Side-chain swaps in a minibinder against HmoB

The target was the bacterial heme-degrading monooxygenase HmoB.

Target sequence: MKASQAIWPSFVGEPMVGSMHVVISQFVVANDMEEEVRQAFRDRPHLVDDAPGFVRMEVVCPVEEPAKFWLMTYWEDAESFQSWHRSHKYQDSHMGIPKGLKLVPGQNKIFQFNHICS

Starting binder sequence: SNEEMFRALSPEDQRILTRLIGPWKDLFASGEATEDEYMAYNIVMYPIKEYYRQKAEKRRAAQAQ

Predicted structure:
């Protein structure tokens, strides 16, 4: 193989920045509760900041769609995100969901990205 | 536990959190959601639940005096 692993994996953006994994989680608030959600994000205790591999979180909404939220989370690599997600799956029993259920919210999505630059 | 924290919330905060989660519970119970959509819910609701967990702890501490 002409493109050995040493040539390409070590060449492009390999410092800490070039390997970040970005996850954007889109969430649409029904029931006119946008302000309650904004307050919860502003005043949260930031406990995810202690998750291994977590870098930062930013929360935005489109100017013309105030009920739509984008949670942008930055991780050192995809494995850090997946590990965090596995350990925090929804397990609230009084609001619980049967094992094997699929999400079909229509407007709630996850997008995953390789970080290129800031 | 999540149940203990929910019971420690004020009635108003219980209503707010229930309304935020309710449509999701109904949808999840239908079995129609994809794994990616479940992941998005978990990610978004984590900081929201942490906020309400903090409010529950403050209320519990105040009631203990």
């Amino acid at each position: 193989m002409k493109a050995s692993q040493a040539i390409w994996p070590s060449f492009v953006g390999e410092p800490m920045v070039g390997s970040m994994h970005v996850v954007i989680s889109q969430f649409v608030v029904a029931n006119d509760m946008e302000e309650e959600v904004r307050q919860a994000f502003r005043d949260r205790p930031h406990l995810v900041d202690d998750a291994p591999g977590f870098v930062r979180m930013e929360v935005v909404c489109p100017v013309e769609e105030p009920a739509k939220f984008w949670l942008m989370t930055y991780w050192e690599d995809a494995e850090s995100f997946q590990s965090w997600h596995r350990s925090h799956k929804y397990q609230d029993s009084h609001m619980g969901i049967p094992k094997g259920l699929k999400l079909v919210p229509g407007q709630n999505k996850i997008f995953q990205f390789n970080h290129i630059c800031s | 536990s999540n149940e203990e924290m929910f019971r420690a919330l004020s009635p108003e905060d219980q209503r707010i959190l229930t309304r935020l989660i309710g449509p999701w519970k109904d949808l999840f119970a239908s079995g129609e959601a994809t794994e990616d959509e479940y992941m998005a819910y978990n990610i978004v609701m984590y900081p929201i639940k942490e906020y309400y967990r903090q409010k529950a702890e403050k209320r519990r501490a105040a009631q203990a005096q």

All structures and binding effects described here are computational predictions that would have to be checked by experiment.

Variant 1. The swap Y46->M, in the binder's third helix, left predicted binding about the same. It replaced an aromatic ring with a flexible, nonpolar chain, but neither version could be placed reliably on HmoB, so there were no trustworthy contacts to compare. The starting design remained the template, the running best on which the next variant was built.

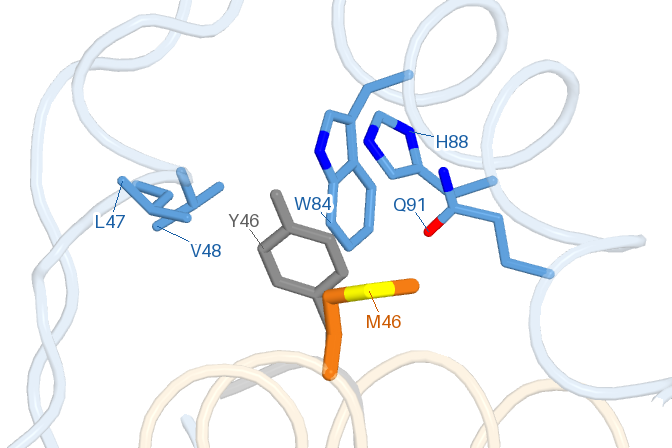
Y46->M near target L47, V48, W84 and H88, with the old side chain in gray, the new one in orange and target residues in blue. Here and below, any dashes link polar atoms that lie close in one sampled model; the description keeps to bonds found in a majority of the models.

Variant 2. With D36->K and V44->A, both in helix 3, the binder was predicted to bind about as tightly as the template. One swap reversed a charge and the other trimmed a hydrophobic side chain. The binding mode stayed uncertain, and neither was kept.

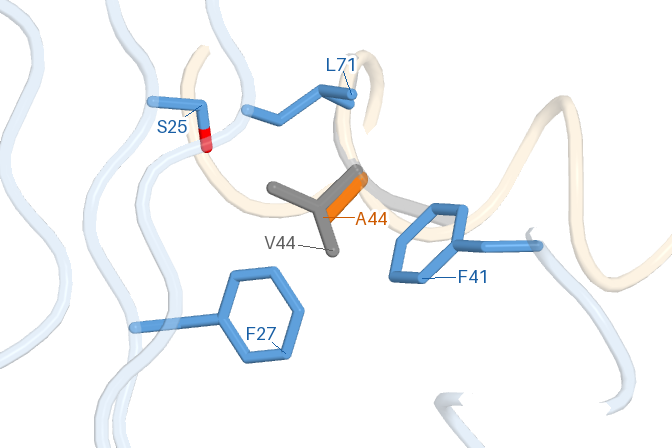
V44->A with target S25, F27, F41 and L71.

Variant 3. E32->Y, in a binder loop, made no appreciable difference to predicted binding. Exchanging an acid for an aromatic ring still gave no dependable model of the complex, and the template stood.

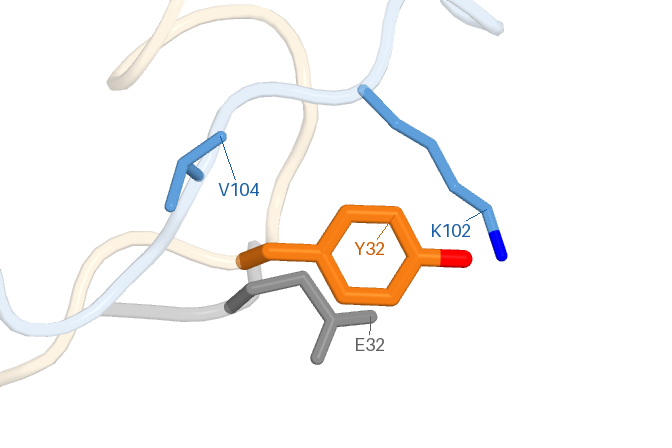
E32->Y beside target K102 and V104.

Variant 4. Pairing Y46->E with Q54->M in helix 3 also left the prediction level with the template. Binder position 46 had now held aromatic, aliphatic and acidic side chains, but without a settled placement their similar outcomes said little about its preferences. Both swaps were dropped.

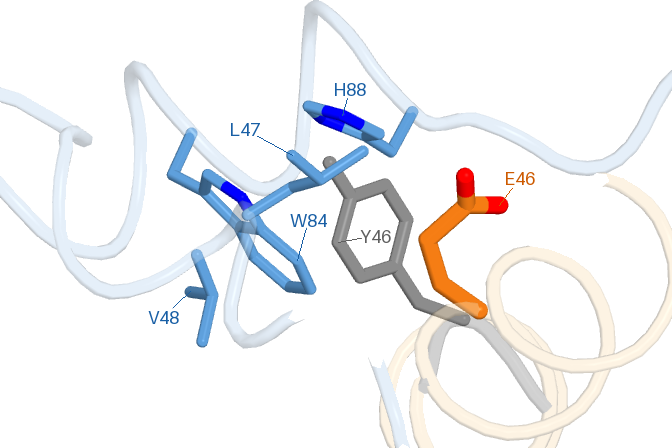
Y46->E with target L47, V48, W84 and H88.

Variant 5. L20->R in helix 2 and Y51->F in helix 3 gave a binder predicted to bind more weakly. The first put a charge in place of a hydrophobic side chain, and the second removed a hydroxyl. No reliable contacts were available to explain the decline, and the template was retained.

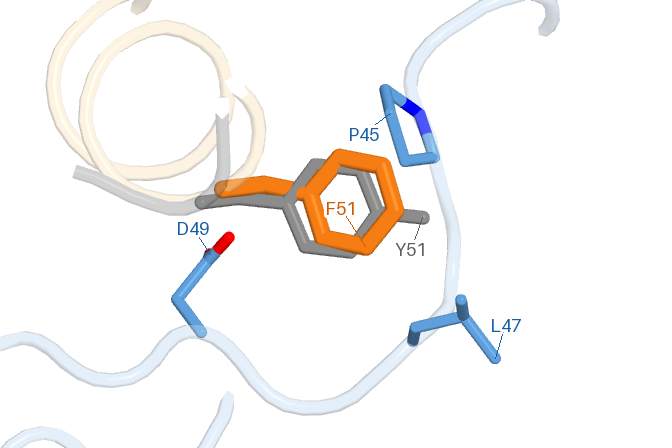
Y51->F near target P45, L47 and D49, with the old binder superimposed on the new pose.

Variant 6. Combining R19->I in helix 2 with N42->Y in helix 3 weakened predicted binding. The binder lost a positive charge at one site and gained a bulky ring at the other. Its position on HmoB remained unresolved, so the cause was unclear, and neither swap went forward.

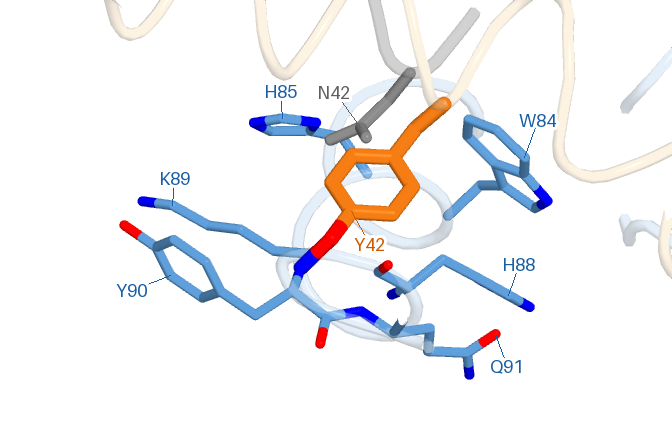
N42->Y among target W84, H85, H88, K89 and Y90.

Variant 7. After E50->L in helix 3, predicted binding was essentially unchanged. Replacing this acid with a hydrophobic side chain was not enough to define a binding mode, and the template kept E50.

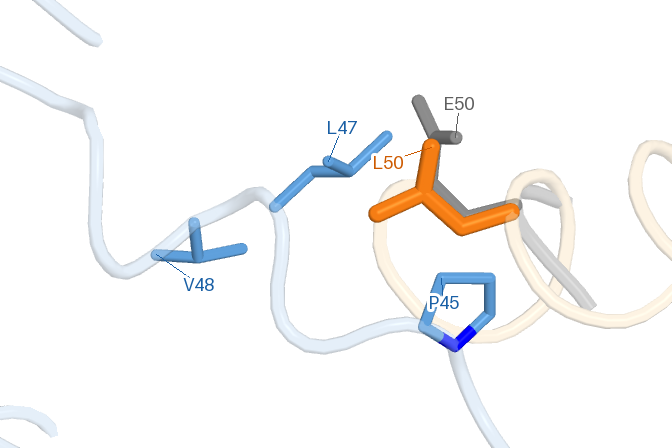
E50->L beside target P45, L47 and V48.

Variant 8. A binder carrying P23->M in helix 2 and Q54->R in helix 3 was predicted to bind much like the template. Exchanging a rigid proline for methionine and adding a positive charge left its placement in doubt. Both swaps were set aside.

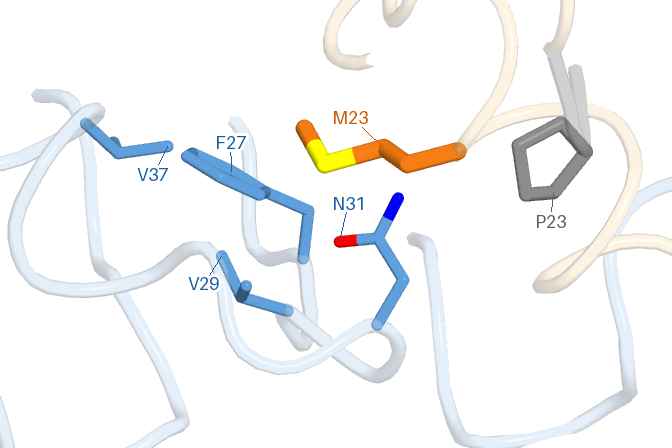
P23->M with target F27, V29, N31 and V37.

Variant 9. With E37->D and N42->D, both in helix 3, the binder was predicted to bind far more tightly. Where the template had no dependable contacts, this variant adopted a well-defined position. Binder D37 hydrogen-bonded to target N108 and the backbone of G106. Binder D42 rested against target H85, K89 and Y90, forming hydrogen bonds to H85 and the Y90 backbone. The shorter acid at 37 may have put its carboxylate at a better distance from its partners, while a negative charge at 42 plausibly suited a site with hydrogen-bond donors and a lysine. The swaps arrived together, so neither could claim the gain alone. This variant became the template.

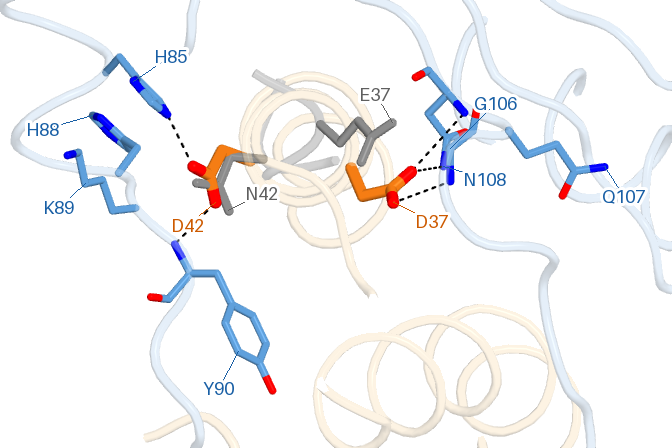
N42->D and E37->D with target H85, K89, Y90, G106 and N108.

Variant 10. E3->S in helix 1, together with D42->R in helix 3, led to weaker predicted binding. Binder E3 had made no consistent contact, and S3 only grazed target H94. Binder R42 kept a hydrogen bond to target H85 and gained a salt bridge with D92, but it lost the aspartate's contacts with Y90 and brought a positive charge close to K89. Binder F28 and Y38 also came away from target Y90, and binder K25 lost its hydrogen bond to the target S93 backbone. Charge repulsion and the looser fit around Y90 probably outweighed the new salt bridge. The template was unchanged.

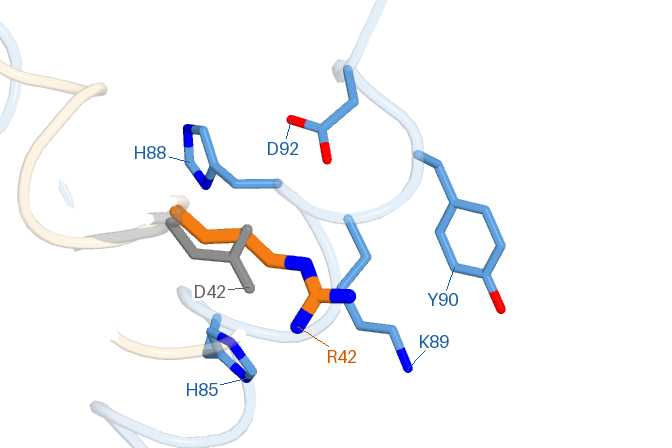
D42->R among target H85, H88, K89, Y90 and D92.

Variant 11. The single swap A40->V in helix 3 tightened predicted binding. Alanine had lain against target N108 alone, whereas valine also reached F27, K109 and I110. Its added methyl groups seemed to fill space beside the target's strands, where F27 and I110 offered nonpolar surface. The gain came despite the loss of binder L27's contact with target L103 and of hydrogen bonds from binder K25 to the target S93 backbone and from binder Y51 to target Q39. V40 joined the template.

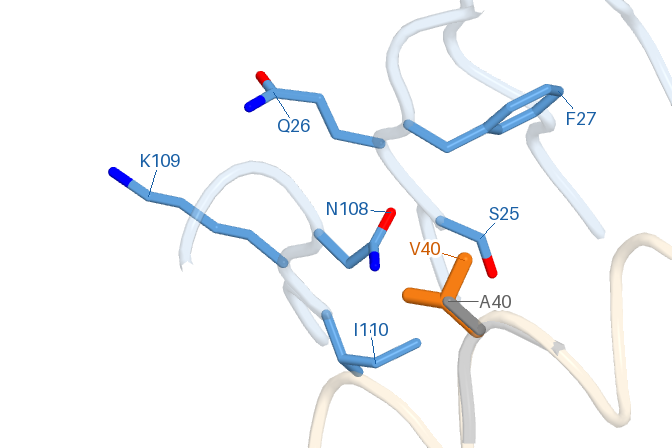
A40->V with target F27, N108, K109 and I110.

Variant 12. The helix 2 swaps I21->D and F28->V produced a binder predicted to bind more weakly. Like the isoleucine before it, binder D21 only brushed target M95 and I97, but it set a charge beside those nonpolar side chains. Binder F28 had leaned on target Y90, while the smaller valine found no lasting partner. Either change could have been costly, and both were discarded.

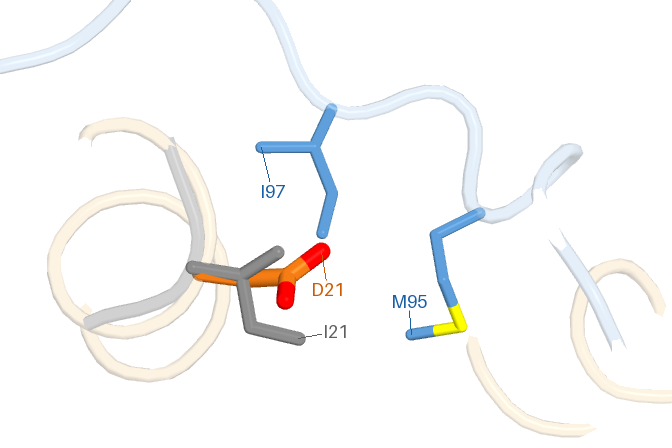
I21->D beside target M95 and I97.

Variant 13. When P23->E and K25->A were made in helix 2, predicted binding became far weaker. Binder E23 preserved proline's contacts with target L101 and L103 and hydrogen-bonded to N31, but the backbone of binder R19 lost its own bond to N31. Binder K25 had bonded to the target I97 backbone, whereas A25 merely skimmed Y90. A carboxylate beside leucines, or the lost backbone bonds, may have done the damage, which a restored bond between binder Y51 and target Q39 did not offset. Neither swap was kept.

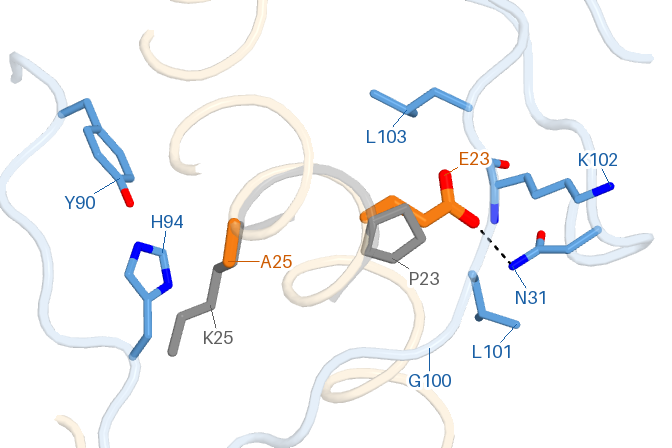
P23->E and K25->A with target N31, Y90, L101 and L103.

Variant 14. F28->M in helix 2 and D37->N in helix 3 yielded a variant predicted to bind much more weakly. Methionine maintained phenylalanine's contact with target Y90, but asparagine lost aspartate's hydrogen bond to target N108. Nearby, binder D36 lost its contact with target K109 and its bond to the I110 backbone, and binder V40 parted from target F27, although binder L27 regained target L103. The pattern suggested that D37 helped seat this part of helix 3, though a cost from M28 could not be excluded. The template stayed as it was.

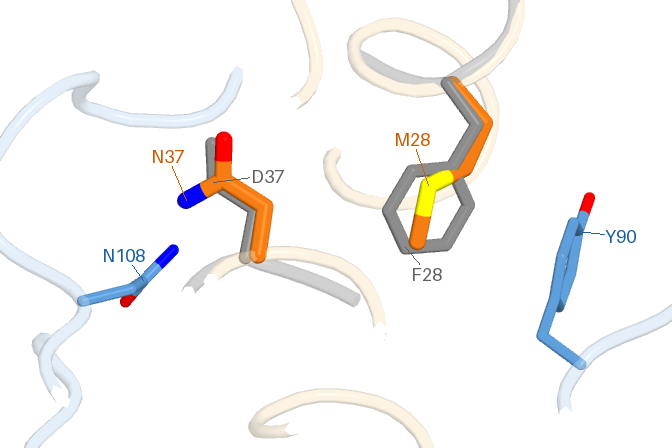
F28->M and D37->N with target Y90 and N108.

Variant 15. G22->S in helix 2 had little effect on predicted binding. Glycine had lightly touched target P98 and G100, and serine made no persistent contact, as might be expected at the edge of an interface. Binder V40 gained a contact with target S25 and binder Y51 a hydrogen bond to target Q39, with no evident benefit. The template kept G22.

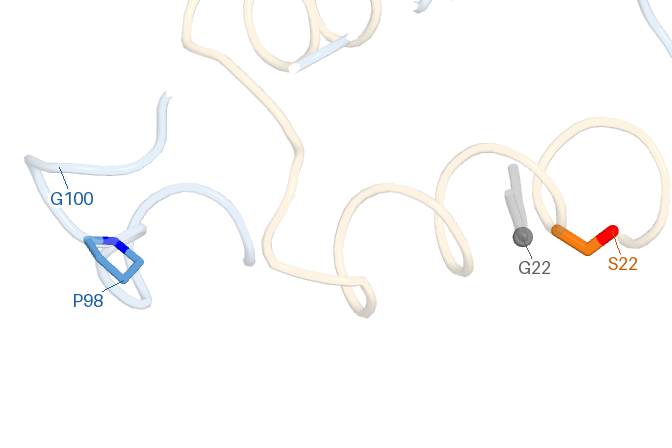
G22->S near target P98 and G100.

Variant 16. With F28->W in helix 2 and I43->F in helix 3, the binder was predicted to bind far more weakly. Tryptophan lost the contact that binder F28 had made with target Y90. Binder F43 reached target W84 and H85 as well as isoleucine's partner, F81. Meanwhile, binder D36 lost its bond to the target I110 backbone, and binder V40 and D42 no longer nestled against target F27 and Y90, respectively. The larger rings may have pushed neighboring residues out of place, even as one gained contacts of its own. Both swaps were dropped.

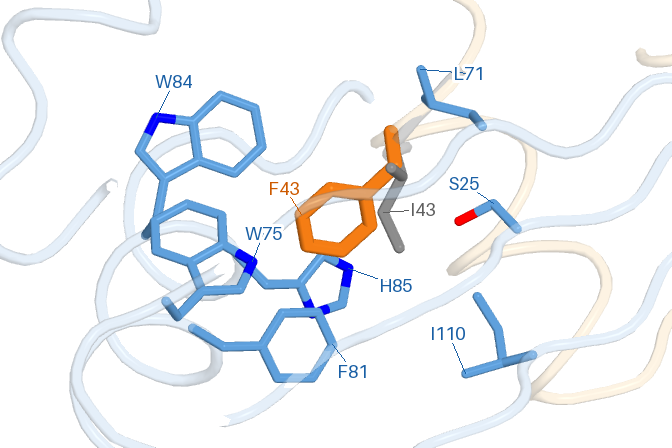
I43->F among target L71, W75, F81, W84 and H85.

Variant 17. P23->M and D26->G, both in helix 2, left predicted binding about level with the template. Methionine retained proline's contacts with target L101 and L103 and added V29. Glycine gave up aspartate's contact with target K99 and scarcely reached I97. Binder K25 settled against target I97 and bonded to the S93 and M95 backbones, while binder R19 lost its backbone bond to target N31. Gains and losses may have cancelled. That same N31 bond had disappeared in variant 13, so its loss alone seemed unlikely to explain the steep decline there. Neither swap was adopted.

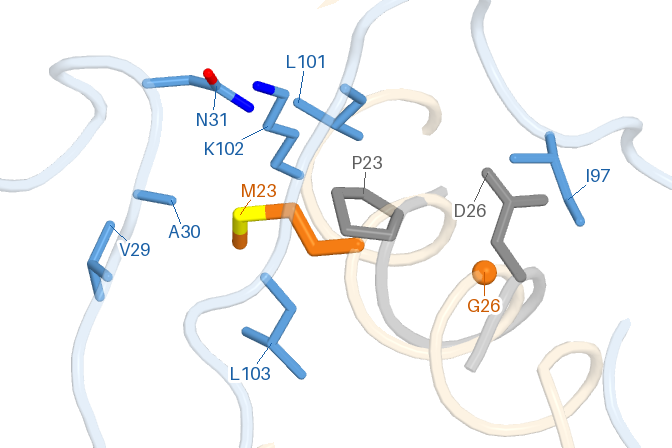
P23->M and D26->G with target V29, N31, I97, L101 and L103.

Variant 18. K25->E in helix 2 and E50->A in helix 3 gave a binder predicted to bind much more tightly. Binder position 25 traded a hydrogen bond to the target I97 backbone for one to S93. Binder E50 had lain against target P45 and L47 and bonded to the L47 and V48 backbones, whereas alanine kept only the P45 contact. Binder R19, D42 and I43 gained contacts with target L101, H88 and W84, respectively, while packing was lost between binder D42 and target Y90 and between binder Y51 and target R44. Stripping water from a carboxylate is costly, so E50's hydrogen bonds may not have paid for its place on a largely nonpolar patch. E25 could equally have driven the gain, and the neutral E50->L result, obtained before a binding mode emerged, could not settle the matter. Both swaps entered the template.

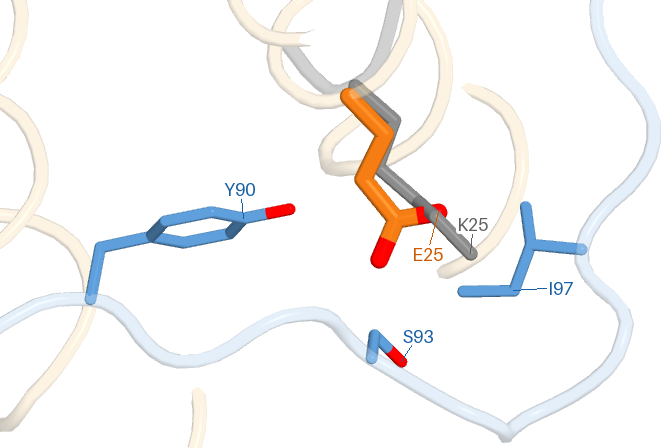
K25->E with target Y90, S93 and I97.

Variant 19. After L17->T in helix 2 and Y52->K in helix 3, predicted binding was far weaker. The binder could no longer be placed reliably, and the old contacts did not explain why: binder L17 had no regular partner on HmoB, and binder Y52 only grazed target E36. These residues may instead have supported the binder's own fold. The template was retained.

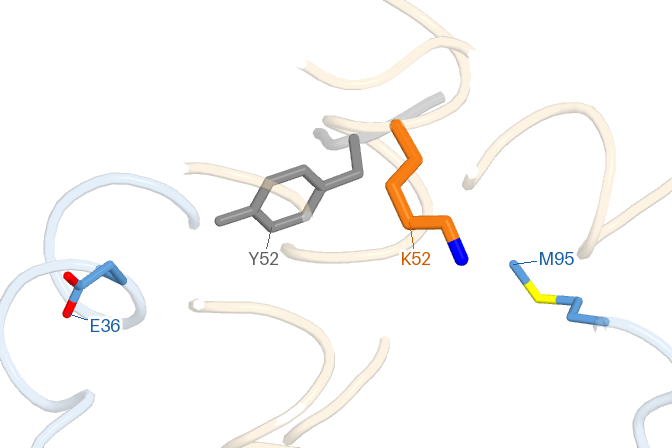
Y52->K near target E36 and M95, with the variant superimposed on the template's pose.

The best design overall was variant 18, which carried K25->E, E37->D, A40->V, N42->D and E50->A and was predicted to bind far more tightly than the starting binder.

Final binder sequence: SNEEMFRALSPEDQRILTRLIGPWEDLFASGEATEDDYMVYDIVMYPIKAYYRQKAEKRRAAQAQ

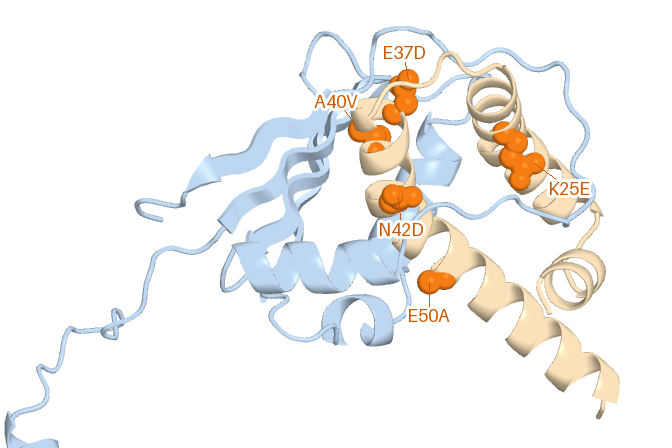
The whole final complex, with HmoB in pale blue, the binder in pale orange and side chains that differ from the start as orange spheres.

The predictions favored an interface carried largely by helix 3, with short acids at binder positions 37 and 42. D37 hydrogen-bonded to target N108, and D42 to target H85 and the Y90 backbone, while binder D36 added a bond to the target I110 backbone. At binder position 40, valine was preferred to alanine against target F27 and I110, the only gain traced to a single swap. Further along, binder I43 and Y46 met target W84, and binder P47 and I48 met target F41, extending the nonpolar face.

On helix 2, the favored design placed nonpolar side chains against the target's loops: binder P23 on target L101 and L103, where methionine also appeared tolerable, and binder F28 on target Y90. Glutamate at binder position 25, bonded to target S93, was favored jointly with a small alanine at helix 3 position 50, beside target P45.

The predictions disfavored variants with arginine or tyrosine at binder position 42, asparagine at 37, acids at 21 or 23, phenylalanine at 43, any of the tested replacements for F28, or the polar pair T17 and K52. Each of these warnings came from paired swaps and was therefore tentative for any one position. Overall, the models favored acids facing hydrogen-bond donors and nonpolar side chains just large enough to fill their sites without disturbing their neighbors.